Designing an antibody Fv against an Apatococcus ABM domain-containing protein

The target, an ABM domain-containing protein from Apatococcus: MGDSRTSYTQLATAAVGGGLLVAGGFWLTSRKRKAAALKPYKGAWLLIVNLRFPNLKERGKFIELFAELAKSVAAKERGVLGYELSVADNDPLKVVIFERYIDKHPFYDPVHRSSEAFKAFQAQCLDQVEVEKEGQSYFEQDLGFM

The starting Fv: VH: QVQLVQSGAEVKKPGSSVKVSCKASGYTFALGFLHWVRQAPGQGLEWMGWIIALEDIIQYNEKFKGRVTITADKSTSTAYMELSSLRSEDTAVYYCARQIFSYIYWGQGTTVTVSS VL: DIQMTQSPSSLSASVGDRVTITCKASQNIKNYLAWYQQKPGKAPKSLISSAKNRISGVPSRFSGSGSGTDFTLTISSLQPEDFATYFCQQNRNDHDTFGQGTKVEIK

Predicted structure:
């Protein structure tokens, strides 16, 4: 039955040899080669921001500013696994931003939040775009897929 | 640099239609607001409508609703304004304009003359 | 629709004069007001956005003030190239409206 994962020389705890844990046969083998061929990021940190705009002009200003920010994130921030804006299919004034990071620290705070692109976006939205927003962060539980 | 280049002047008879084009460059056309504004001789500026091409979201001045059609072709970055059932009081210069926080960039204008 | 009323409709002034033009909105538009300059035969040129923000390249003698319903464009020392018609415009909602214009003529 042996261990080691945690680290290759050290996280031997639970695992080792062979793979990680588990003996008992059942566990190691049933997660077999198929499952192991896919290795998505585990335990990613999500930020979901719900937005409500008073009219289409405020939404349009926000979307255009967001598009510039998203280009910078895609080009420069390797710790960001997803960064997307979606418009509600039943209300054009409702919008959601989905942000997915390897971890909150350092990739969201301070890396993303201190970027020049984010600071510029935030400054323009603060003064010149009217929007109600409500954010919530989450940890992925690795029960599905991304 | 942002540029808006409009189609040439038109002379039209009452009852006909006119379609003015505005070719945009220098910004992400699909995401930006593009407005149509007209100015009759000796008169002020009159907003006709705007479009966001990505979603085909359009707003019209109610004065023109039913006679004006604003469209866009994302593949050529060109917006169009078509005004139907023309009358002599539709004689004006027609402008396209790109809004950021104000109408920073304007097309050169298209003169439409409606006369018998 | 939000109505925009400019005053005066015209004025005469000399080079060097301080000129003020006012614009009143029929309802609160916060700072969603722009000012434009138009010379005969030309497209309008943006001067001020968001009530007070001078557009890049516009001379510092142009300034905007106000919020809510009452707005002012000031030209601190009129120059020969400033003889033109000036328009205010609100963009608070999805339907834009312009003031009727103020013509500034040489005295």
């Amino acid at each position: 039955m042996g261990d080691s994962r945690t680290s290759y020389t050290q996280l031997a705890t639970a695992a080792v040899g062979g793979g990680l844990l588990v003996a008992g046969g059942f566990w190691l083998t049933s997660r077999k080669r198929k499952a192991a061929a896919l290795k998505p990021y585990k335990g990613a940190w999500l930020l979901i921001v719900n937005l409500r705009f008073p009219n289409l002009k405020e939404r349009g200003k926000f979307i255009e500013l967001f598009a510039e920010l998203a280009k910078s994130v895609a080009a420069k921030e390797r710790g960001v696994l997803g960064y997307e804006l979606s418009v509600a299919d039943n209300d054009p004034l409702k919008v959601v931003i989905f942000e997915r990071y390897i971890d909150k620290h350092p990739f969201y705070d301070p890396v993303h939040r201190s970027s020049e692109a984010f600071k510029a976006f935030q400054a323009q939205c603060l003064d010149q775009v009217e929007v109600e927003k409500e954010g919530q962060s989450y940890f992925e539980q690795d029960l599905g897929f991304m | 640099q942002v540029q808006l280049v409009q189609s040439g002047a038109e002379v039209k008879k009452p009852g006909s239609s006119v379609k003015v084009s505005c070719k945009a460059s220098g910004y992400t056309f699909a995401l930006g607001f593009l407005h149509w504004v007209r100015q009759a001789p000796g008169q002020g500026l009159e907003w006709m409508g705007w479009i966001i091409a990505l979603e085909d979201i359009i707003q019209y001045n109610e004065k023109f609703k039913g006679r004006v059609t604003i469209t866009a072709d994302k593949s050529t970055s060109t917006a169009y304004m078509e005004l139907s059932s023309l009358r002599s009081e539709d004689t004006a210069v027609y402008y396209c304009a790109r809004q950021i926080f104000s109408y920073i960039y304007w097309g050169q204008g298209t003169t439409v003359t409606v006369s018998s | 629709d939000i109505q925009m009323t400019q005053s005066p409709s015209s004025l005469s002034a000399s080079v060097g004069d301080r000129v003020t033009i006012t614009c009143k909105a029929s309802q609160n538009i916060k700072n969603y007001l722009a000012w434009y300059q138009q010379k005969p035969g030309k497209a309008p040129k943006s001067l001020i956005s968001s009530a007070k923000n001078r557009i890049s390249g516009v001379p510092s003698r142009f300034s905007g003030s106000g919020s809510g319903t009452d707005f002012t464009l000031t030209i601190s020392s009129l120059q020969p190239e400033d003889f033109a018609t000036y328009f205010c415009q609100q963009n608070r909602n999805d339907h834009d409206t312009f003031g009727q214009g103020t013509k500034v003529e040489i005295k």

The site is largely helical. It includes Leu56, Lys57, Glu58, Arg59, Gly60, Lys61, Glu64 and Leu65, along with Gln124 and a loop from Asp127 to Glu130. Binder residues are marked HC (heavy chain) or LC (light chain), and unmarked residues belong to the target. Numbering is sequential along each chain and follows no antibody scheme.

None of these binders has been made or assayed; all structures and outcomes are computed. Each candidate is built from, and compared with, the best design so far, called the incumbent.

1. If the starting design acquires HC G32P + HC F33E, which way does binding move? Prediction: downward, most likely. In CDR-H1, HC Gly32 grazes Glu64, and HC Phe33 rests against Lys57 and Gly60. The candidate cannot be placed reliably on the target, so its contacts are unknown. Proline restricts the backbone and glutamate replaces a ring with a charge, and either could unsettle the loop. The starting design remains the incumbent.

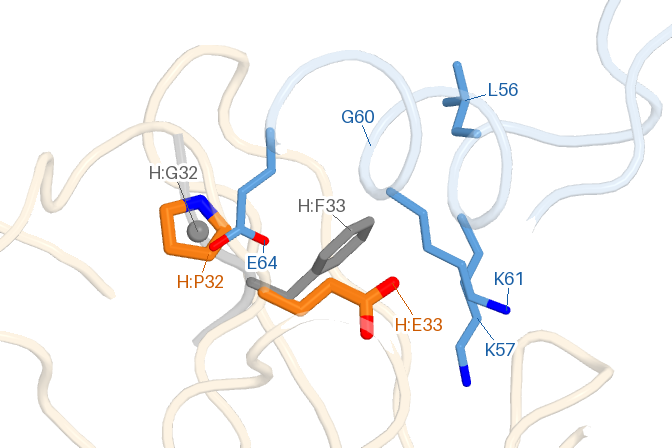
HC G32P + HC F33E near Lys57, Gly60 and Glu64, with old side chains gray, new ones orange and target residues blue. These views use one predicted model apiece and draw its polar contacts as dashes; the description keeps to bonds found in a majority of the models.

2. Can the HC I57L + HC I100L candidate out-bind the incumbent? Prediction: yes, it can. HC Leu57 in CDR-H2 meets Leu56 as isoleucine does, while HC Leu100 in CDR-H3 brushes Glu64 as well as Lys61. Elsewhere, HC Leu31 gains packing against Glu64 and HC Phe101 against Val129, although LC contacts with Gln128 and Asn55 are lost. The altered branching may help neighbouring residues settle. Both swaps carry forward.

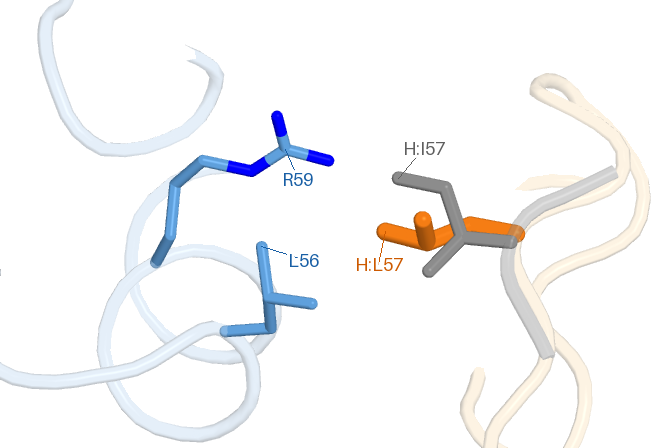
HC I57L beside Leu56 and Arg59.

3. Does HC F33W + LC N93W leave binding unchanged? Prediction: no, it drops sharply. In the incumbent, HC Phe33 lies against Lys57 and Gly60, and LC Asn93 in CDR-L3 only skims Asn55 and Lys57. The candidate yields no trustworthy model of the complex. Two bulky indoles may be more than the space around Lys57 allows, but there are no contacts to confirm this.

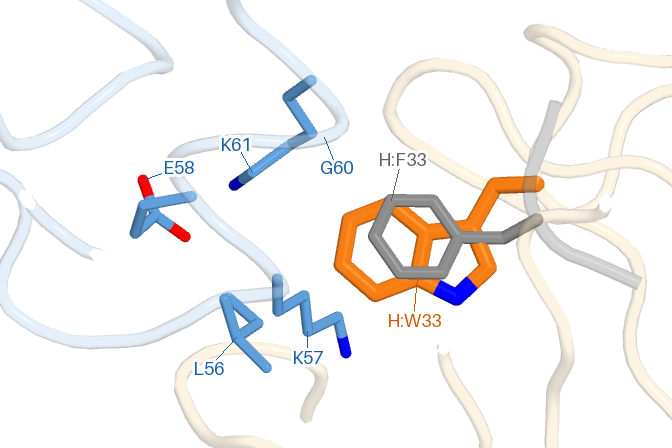
HC F33W with Leu56, Lys57 and Gly60.

4. Suppose the incumbent takes on HC I52L + LC S50G: where does binding go? Prediction: probably down. HC Ile52 in CDR-H2 lightly touches Gly60, as LC Ser50 in CDR-L2 does Gln128, and neither replacement keeps a stable contact. HC Leu100 gains packing against Lys61, but LC Asp94 loses both its packing and its hydrogen bond with Leu56. Even marginal residues may help position the rest of the interface.

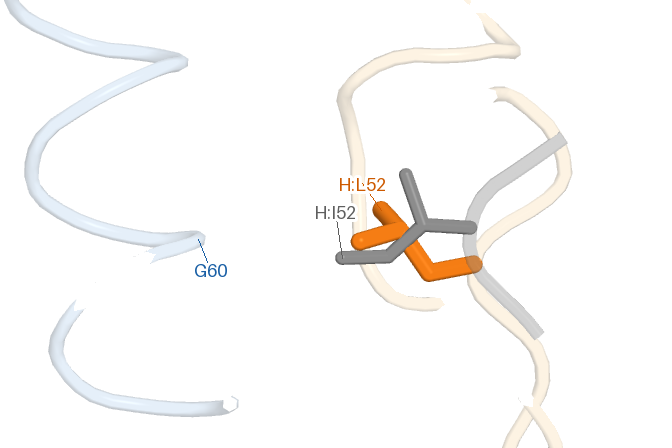
HC I52L near Gly60.

5. Can HC T28N + LC Y32K bind more tightly than the incumbent? Prediction: yes, it can. LC Tyr32 in CDR-L1 lies against Glu58 and hydrogen-bonds to it. Lysine instead forms a salt bridge with Glu58 and a hydrogen bond to the Gln128 backbone, while LC Asn31 picks up the Asp127 backbone. A positive charge plausibly suits this acidic patch, despite Lys61 nearby. The CDR-H1 swap trades a faint contact with Glu68 for one with Glu64, and its share of the gain is unknown. Both swaps are kept.

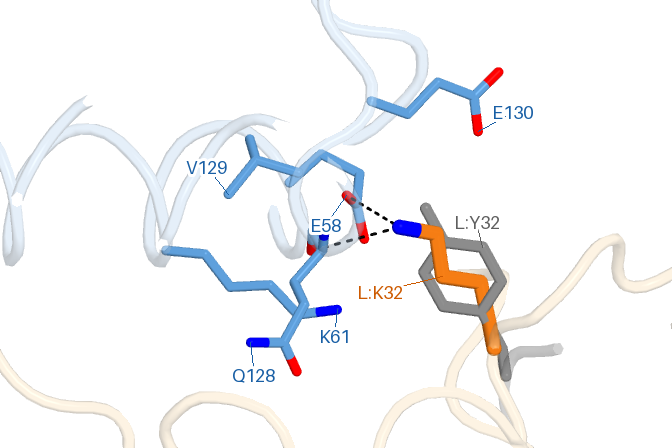
LC Y32K among Glu58, Lys61, Gln128 and Glu130.

6. Is binding the same after HC R98Y + HC F101N? Prediction: no, it falls a long way. In CDR-H3, HC Arg98 forms a salt bridge with Glu64, and HC Phe101 nestles among Lys61, Leu65, Gln124, Gln128 and Val129. The tyrosine finds no lasting contact, and the asparagine reaches only Glu64 and Leu65. The likely cost is losing both a charge pair and a ring that spans helix and loop.

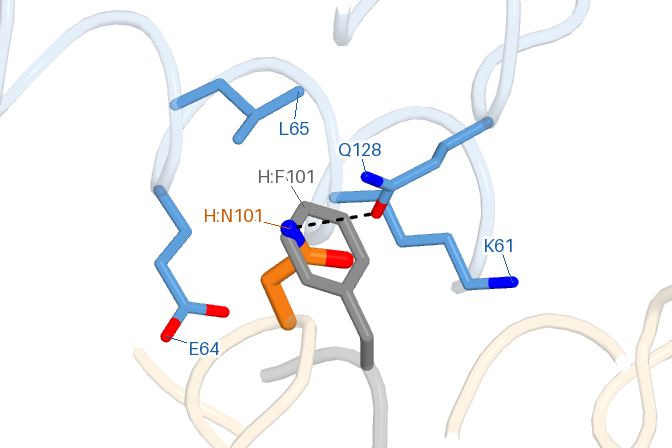
HC F101N with Lys61, Glu64, Leu65 and Gln128, the old binder superimposed on the new pose.

7. With LC S50Q + LC D94G added, which direction does binding take? Prediction: steeply downward. LC Gln50 keeps the serine's hydrogen bond to Gln128 but not its packing. In CDR-L3, LC Asp94 hydrogen-bonds to the backbone of Leu56 and Lys57 and leans on Leu56, whereas glycine does none of this. HC Trp50 also loses its hold on both residues, suggesting that this end of the interface loosens.

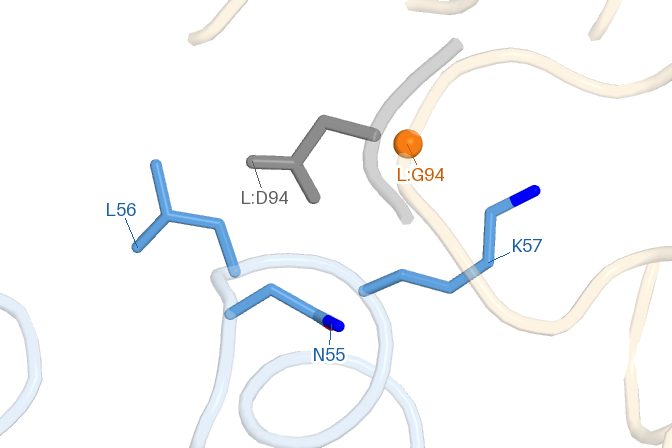
LC D94G beside Asn55, Leu56 and Lys57.

8. Can the HC E55G + LC N91E candidate beat the incumbent? Prediction: no, it falls short. In CDR-L3, LC Glu91 turns the asparagine's hydrogen bond with Lys61 into a salt bridge. In CDR-H2, however, glycine removes the bridge from HC Glu55 to Arg59, and HC Leu57 slips off Leu56. The new charge pair apparently does not repay those losses.

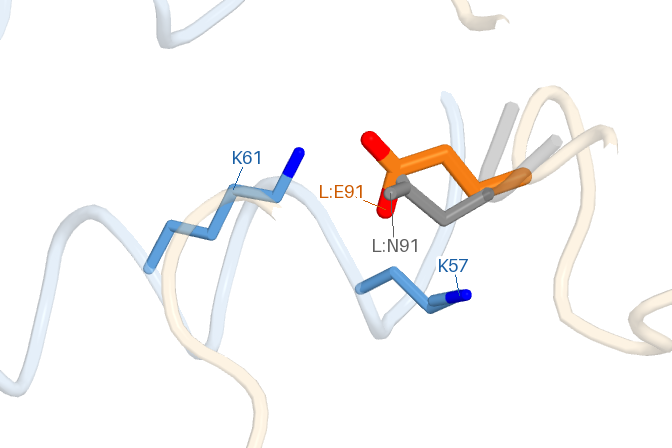
LC N91E with Lys57 and Lys61.

9. Does binding hold steady under HC F33E + LC D96W? Prediction: no, it goes far down. Both original residues engage Lys57, HC Phe33 by packing and LC Asp96 in CDR-L3 by a salt bridge. No dependable bound arrangement emerges for the candidate. Tryptophan cannot supply the aspartate's charge, and the new glutamate seems unable to stand in for it.

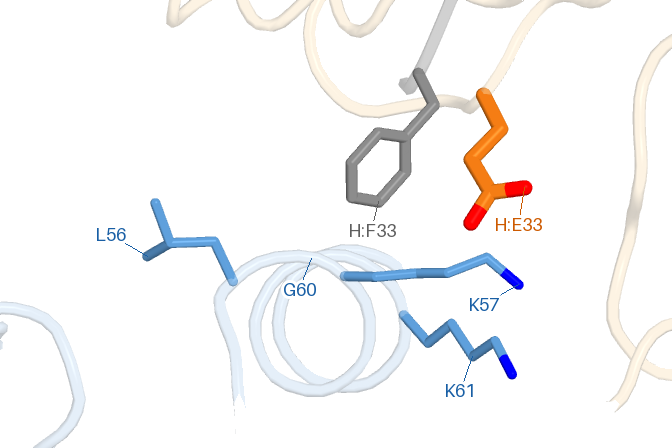
HC F33E near Leu56, Lys57, Gly60 and Lys61.

10. If the incumbent acquires HC F33D + HC R98K, which way does binding move? Prediction: probably nowhere; it stays about flat. HC Lys98 preserves the salt bridge to Glu64, and HC Asp33 still lies against Lys57, though no longer Gly60. New hydrogen bonds from LC Asn53 to Asp127 and from the LC Asn93 backbone to Lys57 may offset reduced packing by HC Gln99 and HC Phe101. Neither swap is adopted.

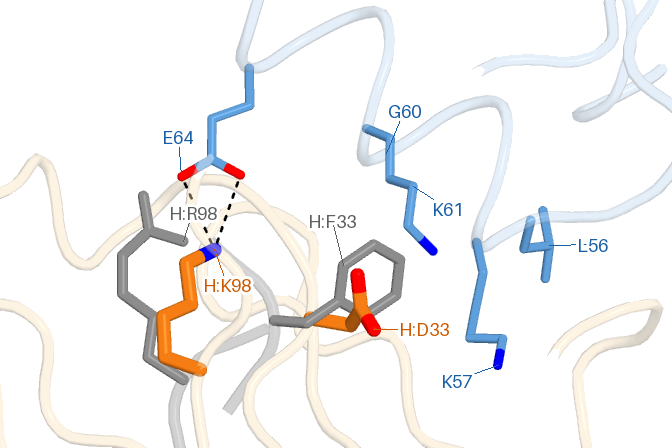
HC F33D + HC R98K with Lys57, Gly60 and Glu64.

11. Can HC F33Y + HC R98Y out-bind the incumbent? Prediction: no, it falls far short. HC Tyr33 retains the phenylalanine's packing and adds a hydrogen bond to the Leu56 backbone. HC Tyr98 touches Glu64 and hydrogen-bonds to it, but the salt bridge is gone. Together with candidates 6 and 10, this suggests that positive charge matters at HC 98, although that position never changes alone.

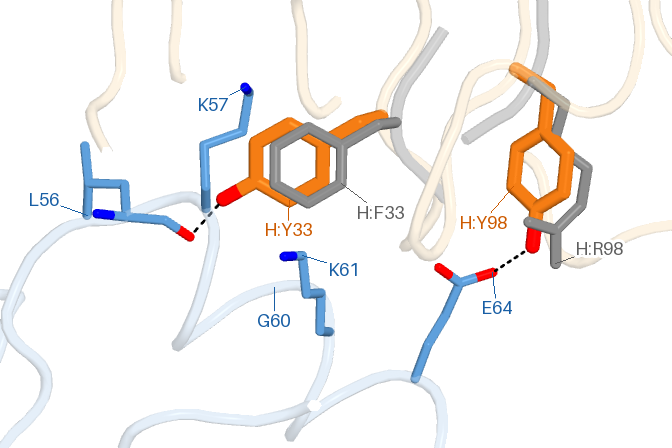
HC F33Y + HC R98Y with Leu56, Lys57, Gly60 and Glu64.

12. Does LC N53D + LC D96Q leave binding where it is? Prediction: no, it weakens greatly. LC Asp53 in CDR-L2 loses the asparagine's hydrogen bond to Gln128. Neutral LC Gln96 hardly reaches Lys57, with which the aspartate forms a salt bridge. As in candidate 9, a large loss accompanies removal of this acid, so Lys57 probably needs its charged partner.

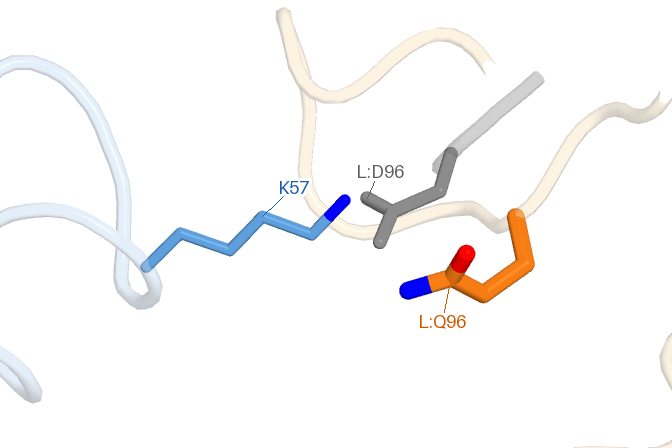
LC D96Q next to Lys57.

13. Suppose LC N31K + LC S49Y enters the incumbent: where does binding go? Prediction: most likely it stays level. LC Lys31 in CDR-L1 gives up the hydrogen bond to the Asp127 backbone. In the framework, LC Tyr49 replaces the serine's hydrogen bond to Gln128 with packing. Either these bonds contribute little or the ring compensates, and the contacts cannot say which. The incumbent stays.

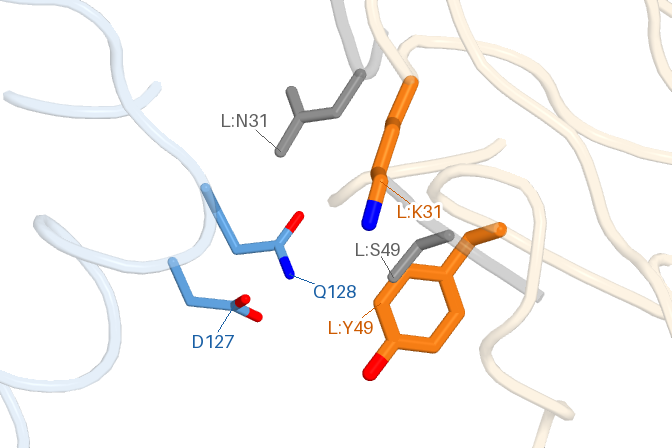
LC N31K + LC S49Y beside Asp127 and Gln128.

14. Can the HC G32F + HC F101W candidate surpass the incumbent? Prediction: no, it binds less well. HC Phe32 presses against Glu64, which glycine only grazes. HC Trp101 keeps most of the phenylalanine's partners but loses Gln124, and both LC Ser49 and LC Asn53 lose hydrogen bonds to Gln128. The added bulk may disturb the fit against the target loop.

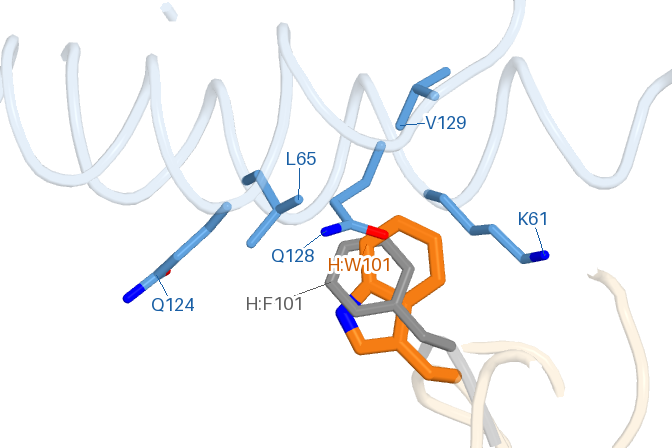
HC F101W among Lys61, Leu65, Gln124, Gln128 and Val129.

15. Is binding unaffected by HC L31R + HC F101E? Prediction: no, it goes down. HC Leu31 in CDR-H1 skims Ile63, Glu64 and Ala67, and arginine skims only Ile63. HC Glu101 holds none of the phenylalanine's contacts, and the bridge from HC Arg98 to Glu64 also disappears. A carboxylate is probably a poor match for the nonpolar surface of Leu65 and Val129.

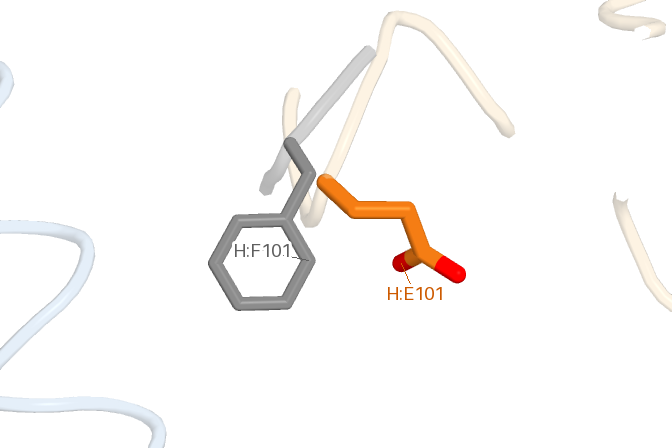
HC F101E, with the old binder superimposed on the new pose and no target residue near enough to draw.

16. If the incumbent takes on HC L31I + HC G32S, which direction does binding move? Prediction: upward, most likely. Two glancing CDR-H1 contacts become definite ones: HC Ile31 sits against Glu64, and HC Ser32 hydrogen-bonds to it. A small hydroxyl plausibly suits this carboxylate because it donates a bond without crowding. Elsewhere, the LC Asn93 backbone bonds to Lys57, while HC Trp50 loses its packing there. Both swaps carry forward.

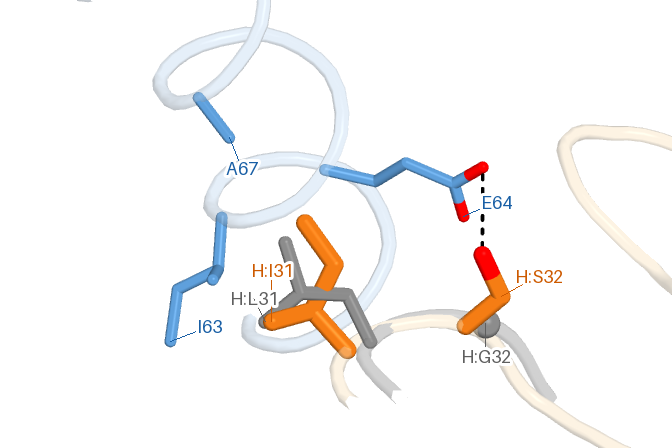
HC L31I + HC G32S with Ile63, Glu64 and Ala67.

17. Can HC S32D + HC L100W bind more tightly than the incumbent? Prediction: no, it trails by a wide margin. HC Asp32 replaces the serine's hydrogen bond with a negative charge close to Glu64, which probably repels it. HC Leu100 lies against both Glu64 and Leu65, whereas the larger tryptophan keeps only Glu64. Either change could contribute, and neither is kept.

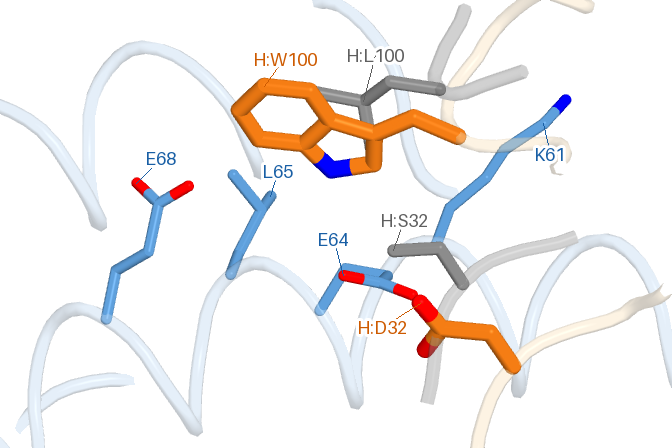
HC S32D + HC L100W near Lys61, Glu64, Leu65 and Glu68.

The best design overall is candidate 16, which carries HC T28N + HC L31I + HC G32S + HC I57L + HC I100L + LC Y32K. It is predicted to bind far better than the start, and its interface is modelled with confidence.

Its sequence: VH: QVQLVQSGAEVKKPGSSVKVSCKASGYNFAISFLHWVRQAPGQGLEWMGWIIALEDLIQYNEKFKGRVTITADKSTSTAYMELSSLRSEDTAVYYCARQLFSYIYWGQGTTVTVSS VL: DIQMTQSPSSLSASVGDRVTITCKASQNIKNKLAWYQQKPGKAPKSLISSAKNRISGVPSRFSGSGSGTDFTLTISSLQPEDFATYFCQQNRNDHDTFGQGTKVEIK

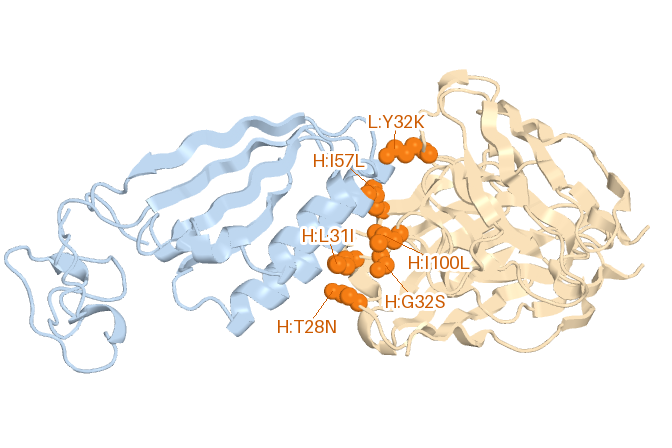
The whole final complex, with the target pale blue, the binder pale orange and side chains that differ from the start as orange spheres.

What does this target want from a binder? Because the swaps come in pairs, each preference is an inference. Above all, the predictions favor matched charges along the helix: acids at LC 96 for Lys57 and HC 55 for Arg59, lysine at LC 32 for Glu58, and arginine or lysine at HC 98 for Glu64. Around Glu64 they also favor a small hydrogen-bond donor at HC 32 and aliphatic side chains at HC 31 and HC 100.

For packing, the predictions favor phenylalanine at HC 101, spanning Leu65 and Val129, and leucine at HC 57 beside Leu56, where LC Asp94 holds the target backbone. Small polar residues at LC 50 and LC 53 suit Gln128. HC Phe33 stays in the best design, although the tie with aspartate there suggests that its ring is not indispensable.

The predictions weigh against neutralizing LC 96 or HC 98, placing an acid beside Glu64, making HC 101 polar, and trimming contact residues to glycine. Extra bulk fares poorly too: every candidate that introduces a tryptophan is predicted to bind more weakly.